# Mutating a minibinder against a Micrococcales N-acetyltransferase

The target is an N-acetyltransferase from Micrococcales, possibly just one domain of it.

Target sequence: MEITVVHDPDLELFEARSSAGDRVGDVTYRRDGDVWDLVGTHVPPELGGRGIASAMLRDVLAQIRAVDGKVRPTCPFVVAYLDRHPDEATRV

Starting binder: NLLRRRRERRYRVREFEYYIVVEGDKVTLTVISGNFSDTFDDEVDPDEILELLIDIYLAARGGNSEEDEEDIEAIREIVRELREAIEELRRRQ

The two are predicted to dock like this:
Amino acid sequence: MEITVVHDPDLELFEARSSAGDRVGDVTYRRDGDVWDLVGTHVPPELGGRGIASAMLRDVLAQIRAVDGKVRPTCPFVVAYLDRHPDEATRV
Amino acid sequence: NLLRRRRERRYRVREFEYYIVVEGDKVTLTVISGNFSDTFDDEVDPDEILELLIDIYLAARGGNSEEDEEDIEAIREIVRELREAIEELRRRQ
């Protein structure tokens, strides 16, 4: 499944949407300057499966890199992901 | 009534809750904590699910201890139950 990840700075989250436009997940964060503390990763039960959480996070990390952001991984899924893919973020 | 039968098994390891749901011709595993949730369907390889669940558990714990080994074995049992549910579903066909 292809997804599009849209940043909503007012809600402090990134929202993943399917090609049909349905919400399929989100990553929530808190900002401290250039540090993005990724605090939650959620994929609803009816839309789970086949690595949506990983694909969503990969896109989120790319968007943070594009603005020279740093990542603090508070969410355990993000910790596990960055342990396996250390080059996808500047981790703090 | 075969059309609407839904069975749910519920497990907990530390702050993580796990739900195995069998409904109709589908089996899913849902993992929930305060800051993480995801659902895996029966098309995902249970061995890949196990590796991910162990990695997430260890990341939340910050290390290994004797208590971690018991928790990891509990996670292995949950994934074993998932595999058995998938096999049972296949036998109905």

Every structure and binding outcome here is computed, not measured.

## Round 1: N35Y and A60F

The binder's loop residue Asn35 hydrogen-bonds backbone to backbone with target Thr41, and its helical Ala60 rests against target Pro76. Will the target be bound less tightly after N35Y and A60F?

Yes, less tightly, the prediction says, so the starting design remains the running best. No reliable pose emerges. Either new ring could crowd the interface.

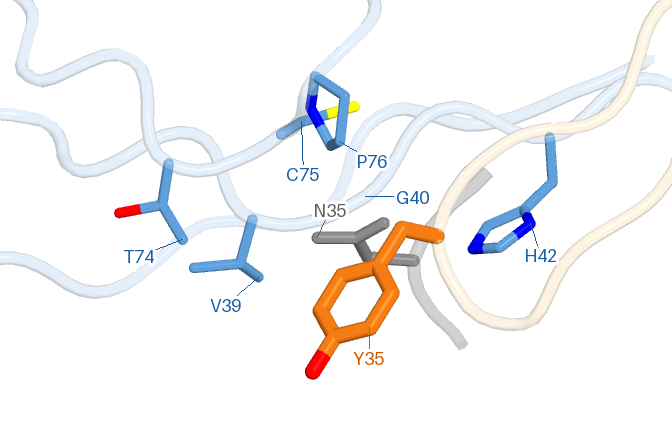
N35Y near target Thr74 and Pro76, with the old side chain gray, the new one orange and target residues blue. Only one of the repeated predictions is pictured each time, with dashes for its possible hydrogen bonds; the text follows the consensus of the predictions, so the two can differ.

## Round 2: F36Y

Phe36, on the binder's fourth strand, lies against target Thr41 and Phe77. True or false: F36Y changes binding very little?

False; predicted binding improves, and F36Y joins the running best. Tyrosine keeps the same partners, while binder Asp41 now meets target Gly49. The ring presumably preserves the packing, but the contacts don't show what the hydroxyl adds.

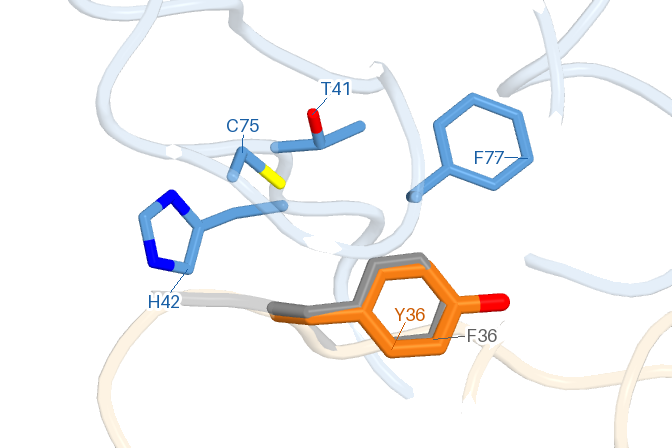
F36Y beside target Thr41 and Phe77.

## Round 3: Y36H and A59G

Binder Tyr36 sits against target Thr41 and Phe77, and the helix residue Ala59 against target Pro76 and Val79. Before Y36H and A59G go on an order sheet, do they hurt binding?

Yes, predicted binding suffers badly, and the complex has no dependable pose. Histidine is smaller and more polar, and glycine lacks alanine's methyl, so either may weaken the nonpolar packing.

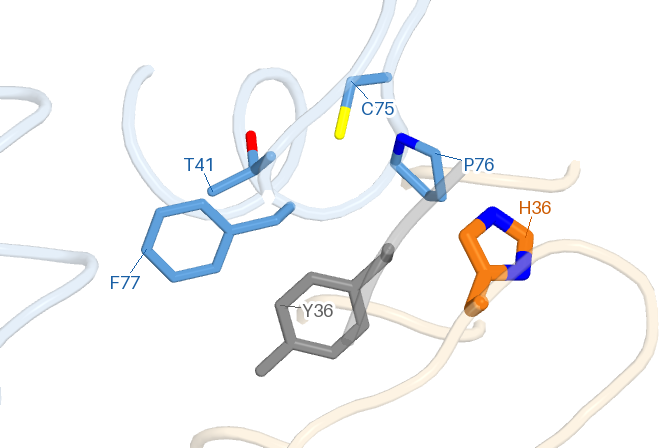
Y36H laid onto the earlier design's pose, near target Thr41 and Phe77.

## Round 4: N35E and D41E

Binder Asn35 hydrogen-bonds to the backbone of target Val39 and Thr41, while Asp41, on the fourth strand, contacts target Gly49. Should the N35E and D41E variant bind worse than the running best?

Yes, far worse in the model, which cannot place it with confidence. A new charge at 35 or extra length at 41 could be responsible.

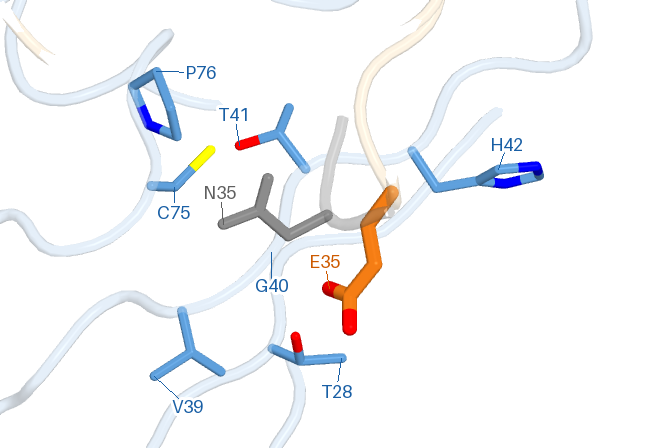
N35E near target Val39, Thr41 and Pro76.

## Round 5: D41K

Binder Asp41 lies against Gly49, in a target loop. Any binding penalty from D41K?

Yes, a heavy predicted penalty, with no trustworthy pose. Lysine might be repelled by nearby target Arg50. However, the variant with glutamate here also fared poorly, so length may matter as well as charge.

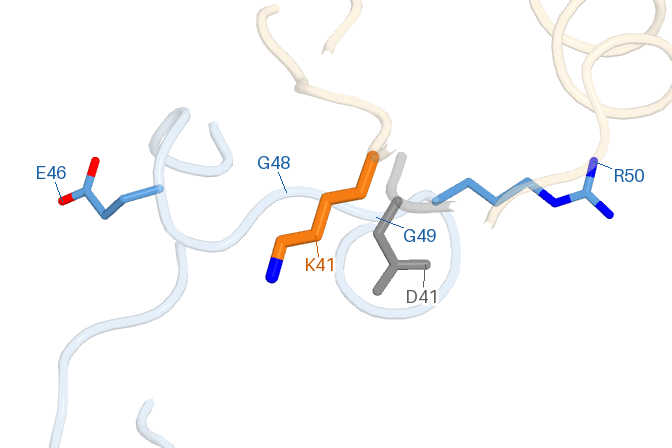
D41K near target Gly48, Gly49 and Arg50.

## Round 6: A60G

The methyl of binder Ala60 is in contact with target Pro76. How does A60G change binding?

It erodes predicted binding. Gly60 has no lasting contact with the target. Binder Ser37 gains a hydrogen bond to target His42, but binder Tyr36 and Asp38 lose their packing on target Thr41 and Val43, respectively. With phenylalanine also part of a weaker variant, alanine may be the size that suits this spot.

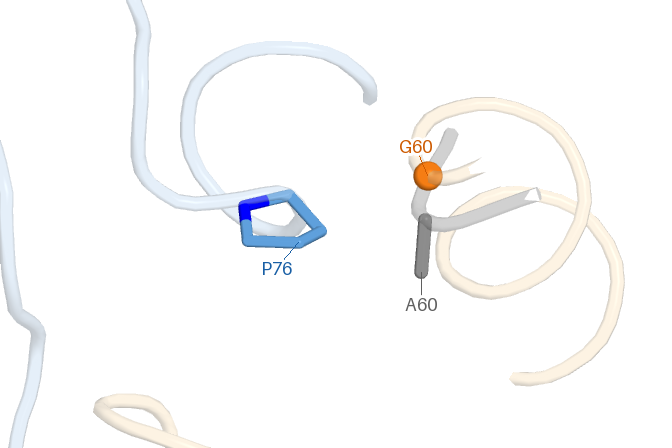
A60G beside target Pro76.

## Round 7: G34P and V44D

Both positions lie in binder loops: Gly34 grazes target His42, and Val44 brushes target Gly49 and Arg50. Will G34P and V44D loosen the hold on the target?

No, the predicted hold tightens, and both mutations enter the running best. Pro34 still grazes His42, and Asp44 brushes only Gly49. Binder Ser37 gains its bond to target His42 and Tyr36 leaves target Thr41, but the weaker A60G variant did the same, so these shifts explain little. Proline may stiffen the loop, or aspartate may suit the positive charge around Arg50.

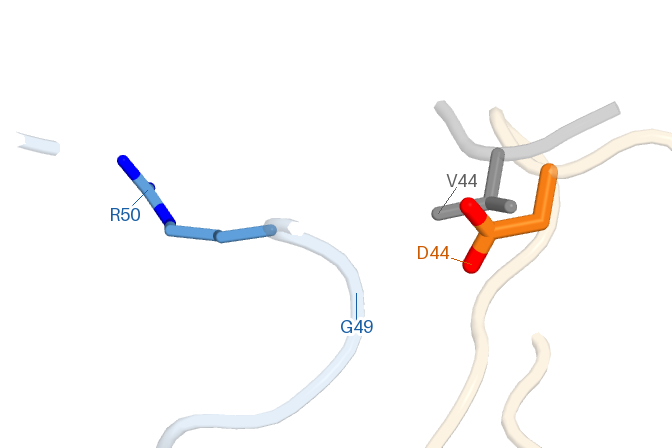
V44D near target Gly49 and Arg50.

## Round 8: P34I and E51D

Binder Pro34 makes glancing contact with target His42, as does the helix residue Glu51 with target Arg84. True or false: P34I and E51D leave binding much as it is?

False; modelled binding deteriorates sharply, and the pose becomes uncertain. Losing proline's rigidity is one possible cause and shortening the acid is another, but this round cannot separate them.

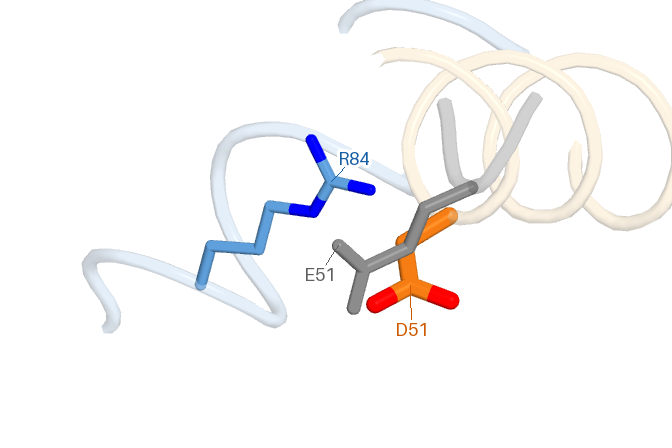
E51D laid onto the earlier design's pose, near target Arg84.

## Round 9: S37T and D55Y

The binder's strand residue Ser37 pairs its backbone with target Thr41 and Val43 and hydrogen-bonds to His42. Asp55, on the binder's helix, forms a salt bridge with target Arg84. Do S37T and D55Y hurt binding?

Yes, severely, by prediction, and no credible pose is found. Tyrosine cannot make the salt bridge, and threonine's extra methyl might disturb the strand pairing. Either could account for the drop.

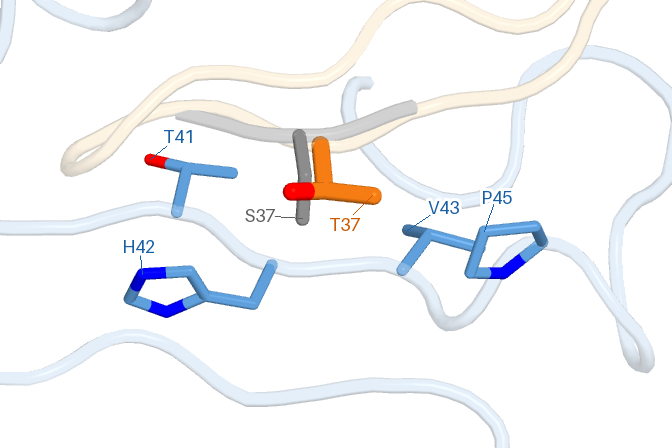
S37T beside target Thr41, His42 and Val43.

## Round 10: S33N and D41H

Ser33, on the binder's third strand, just reaches target His42, while binder Asp41 skims target Gly48 and Gly49. Should the S33N and D41H variant bind worse than the running best?

Yes, it is expected to bind worse. Asn33 now grazes target Pro76, and His41 lies against Gly48 and hydrogen-bonds to its backbone. Meanwhile, binder Thr30 and Thr39 lose their hold on target Pro45, and Ser37 loses its bond to target His42. A larger residue at 41 may gain locally while displacing its neighbours, though S33N could also contribute.

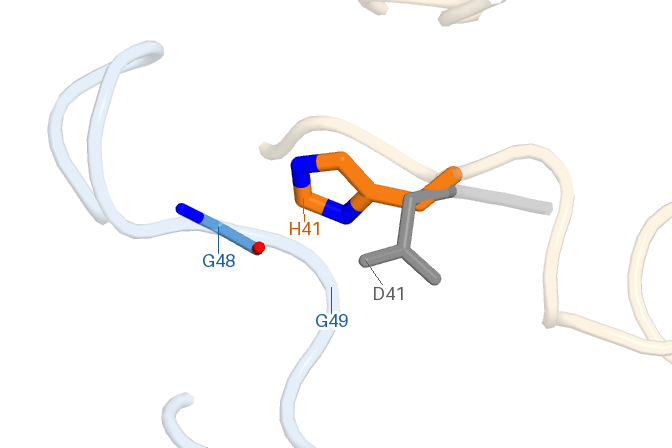
D41H beside target Gly48 and Gly49.

## Round 11: N35M and I49T

Binder Asn35 hydrogen-bonds to the backbone of target Val39 and Thr41, whereas Ile49, in the first helix, has no persistent target contact. Any penalty from N35M and I49T?

None; the prediction shows a large bonus, and both are carried forward. Met35 gives up the Val39 bond, keeps the backbone pairing with Thr41 and settles against target Thr74 and Pro76. Thr49 stays clear of the target.

A flexible, nonpolar chain may fit here better than bulky tyrosine or charged glutamate. That makes methionine the likelier source of the gain, although neither mutation is tested alone.

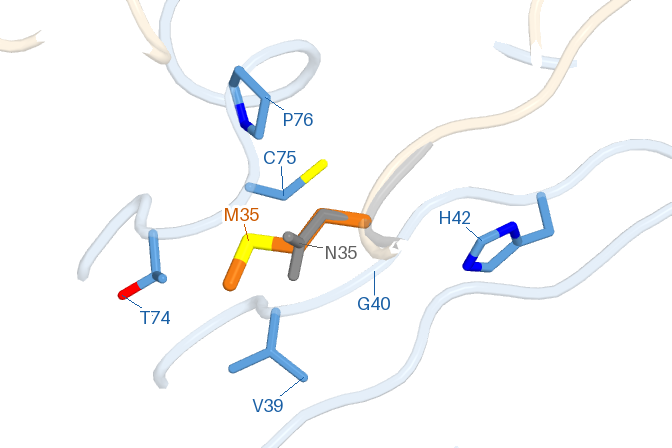
N35M beside target Thr74 and Pro76.

## Round 12: E51D

Binder Glu51 only brushes target Arg84. What does E51D do on its own?

It leaves predicted binding about as is, and the running best stands. Asp51 keeps the charge and the light contact, and binder Met35 picks up packing on target Val39. This points to P34I as the trouble in round 8, though the surrounding design has since changed.

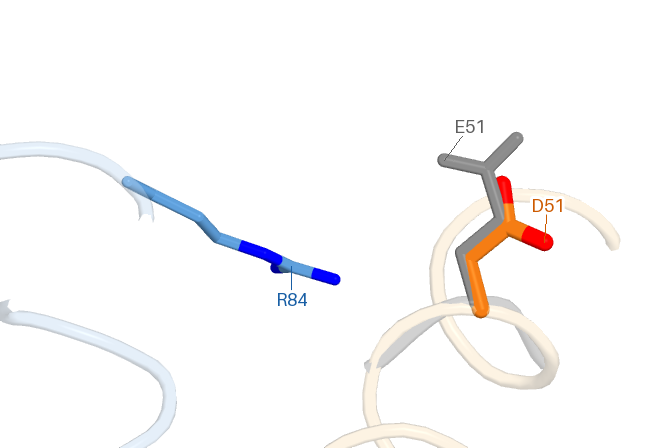
E51D near target Arg84.

## Round 13: E17T

Glu17, on the binder's second strand, has no regular partner on the target. Will E17T make binding less tight?

No, it is predicted to be about equally tight, and the mutation is not kept. Thr17 also stays off the interface, where the lost charge probably matters little.

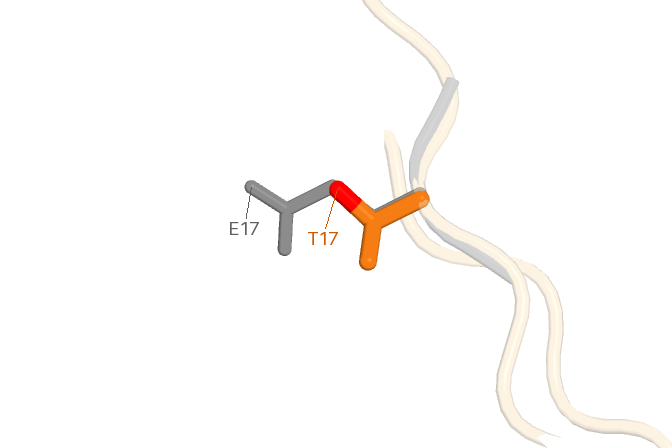
E17T, with no target residue close enough to draw.

## Round 14: V27P

Val27, on the binder's third strand, makes no sustained target contact. True or false: V27P changes binding very little?

True, as modelled, so the running best is unchanged. Pro27 doesn't engage the target either. Proline often disrupts strands, so this is no assurance that the fold is equally stable.

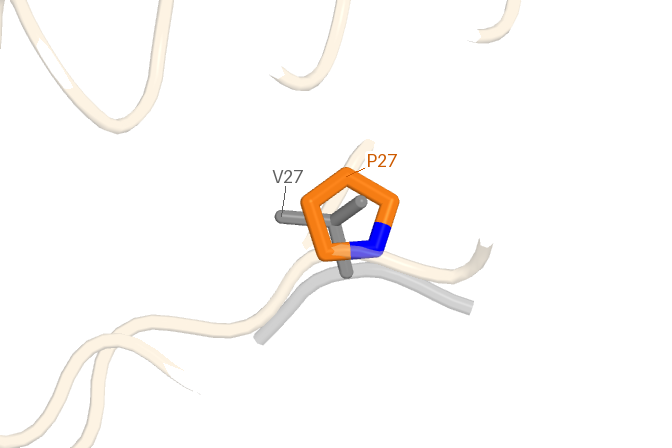
V27P, with no target residue within drawing range.

## Round 15: V21T and L82F

Neither Val21, on the binder's second strand, nor Leu82, in its second helix, has a steady hold on the target. Do V21T and L82F hurt binding?

No, the computed effect is essentially neutral, and neither is adopted. Both new side chains remain out of contact, which probably explains why.

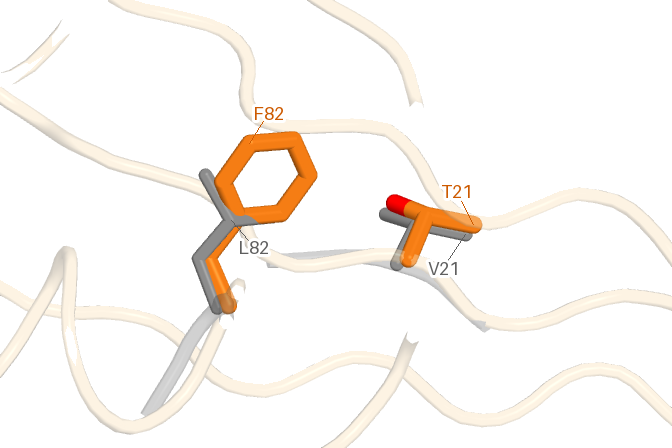
V21T and L82F, with no target residue near enough to show.

## Round 16: F40T

Phe40 sits on the binder's fourth strand, with no consistent target contact. Should the F40T variant bind worse than the running best?

Yes, it is predicted to bind far worse. Thr40 merely grazes target Gly49, which doesn't explain the loss. The ring may support the binder's own core and so keep this strand in position.

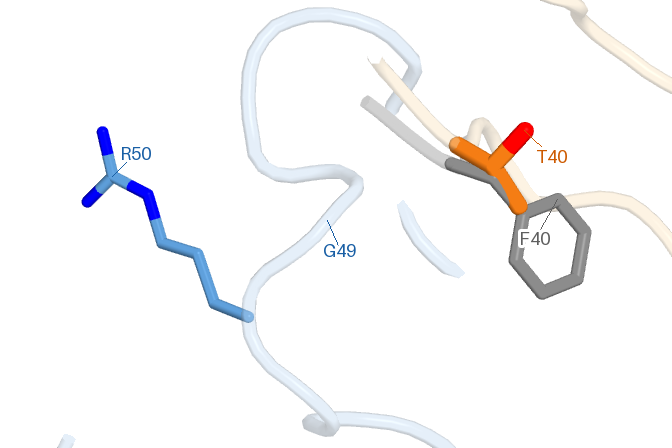
F40T near target Gly49 and Arg50.

## The overall best design

The design from round 11 comes out on top, carrying G34P, N35M, F36Y, V44D and I49T. Its interface is modelled with confidence, and its predicted binding is far better than the starting design's.

Final binder: NLLRRRRERRYRVREFEYYIVVEGDKVTLTVISPMYSDTFDDEDDPDETLELLIDIYLAARGGNSEEDEEDIEAIREIVRELREAIEELRRRQ

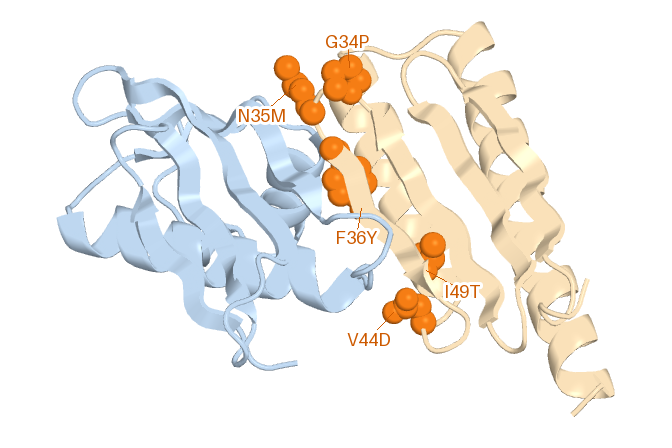
The final complex, with the target pale blue, the binder pale orange and side chains that differ from the start as orange spheres.

## What this target wants

The predictions favor a binder that pairs with the target's strand, using the backbone of Met35 and Ser37 against target Thr41 and Val43. Binder Pro34 and Ser37 hydrogen-bond to target His42, Asp38 packs on target Val43, and Thr30 and Thr39 meet the target loop around Pro45.

They also favor nonpolar cover for target Pro76 and Phe77: flexible methionine at binder position 35, tyrosine at 36, aliphatic Leu52 and Ile56, and small alanines at 59 and 60. An acid at 55 supplies the salt bridge to target Arg84.

The models support keeping proline at 34, a short aspartate at 41 and phenylalanine at 40, despite its lack of target contact. They disfavor glycine at 60 and, on evidence from paired mutations only, tyrosine or glutamate at 35, histidine at 36, threonine at 37, tyrosine at 55, glycine at 59 and phenylalanine at 60.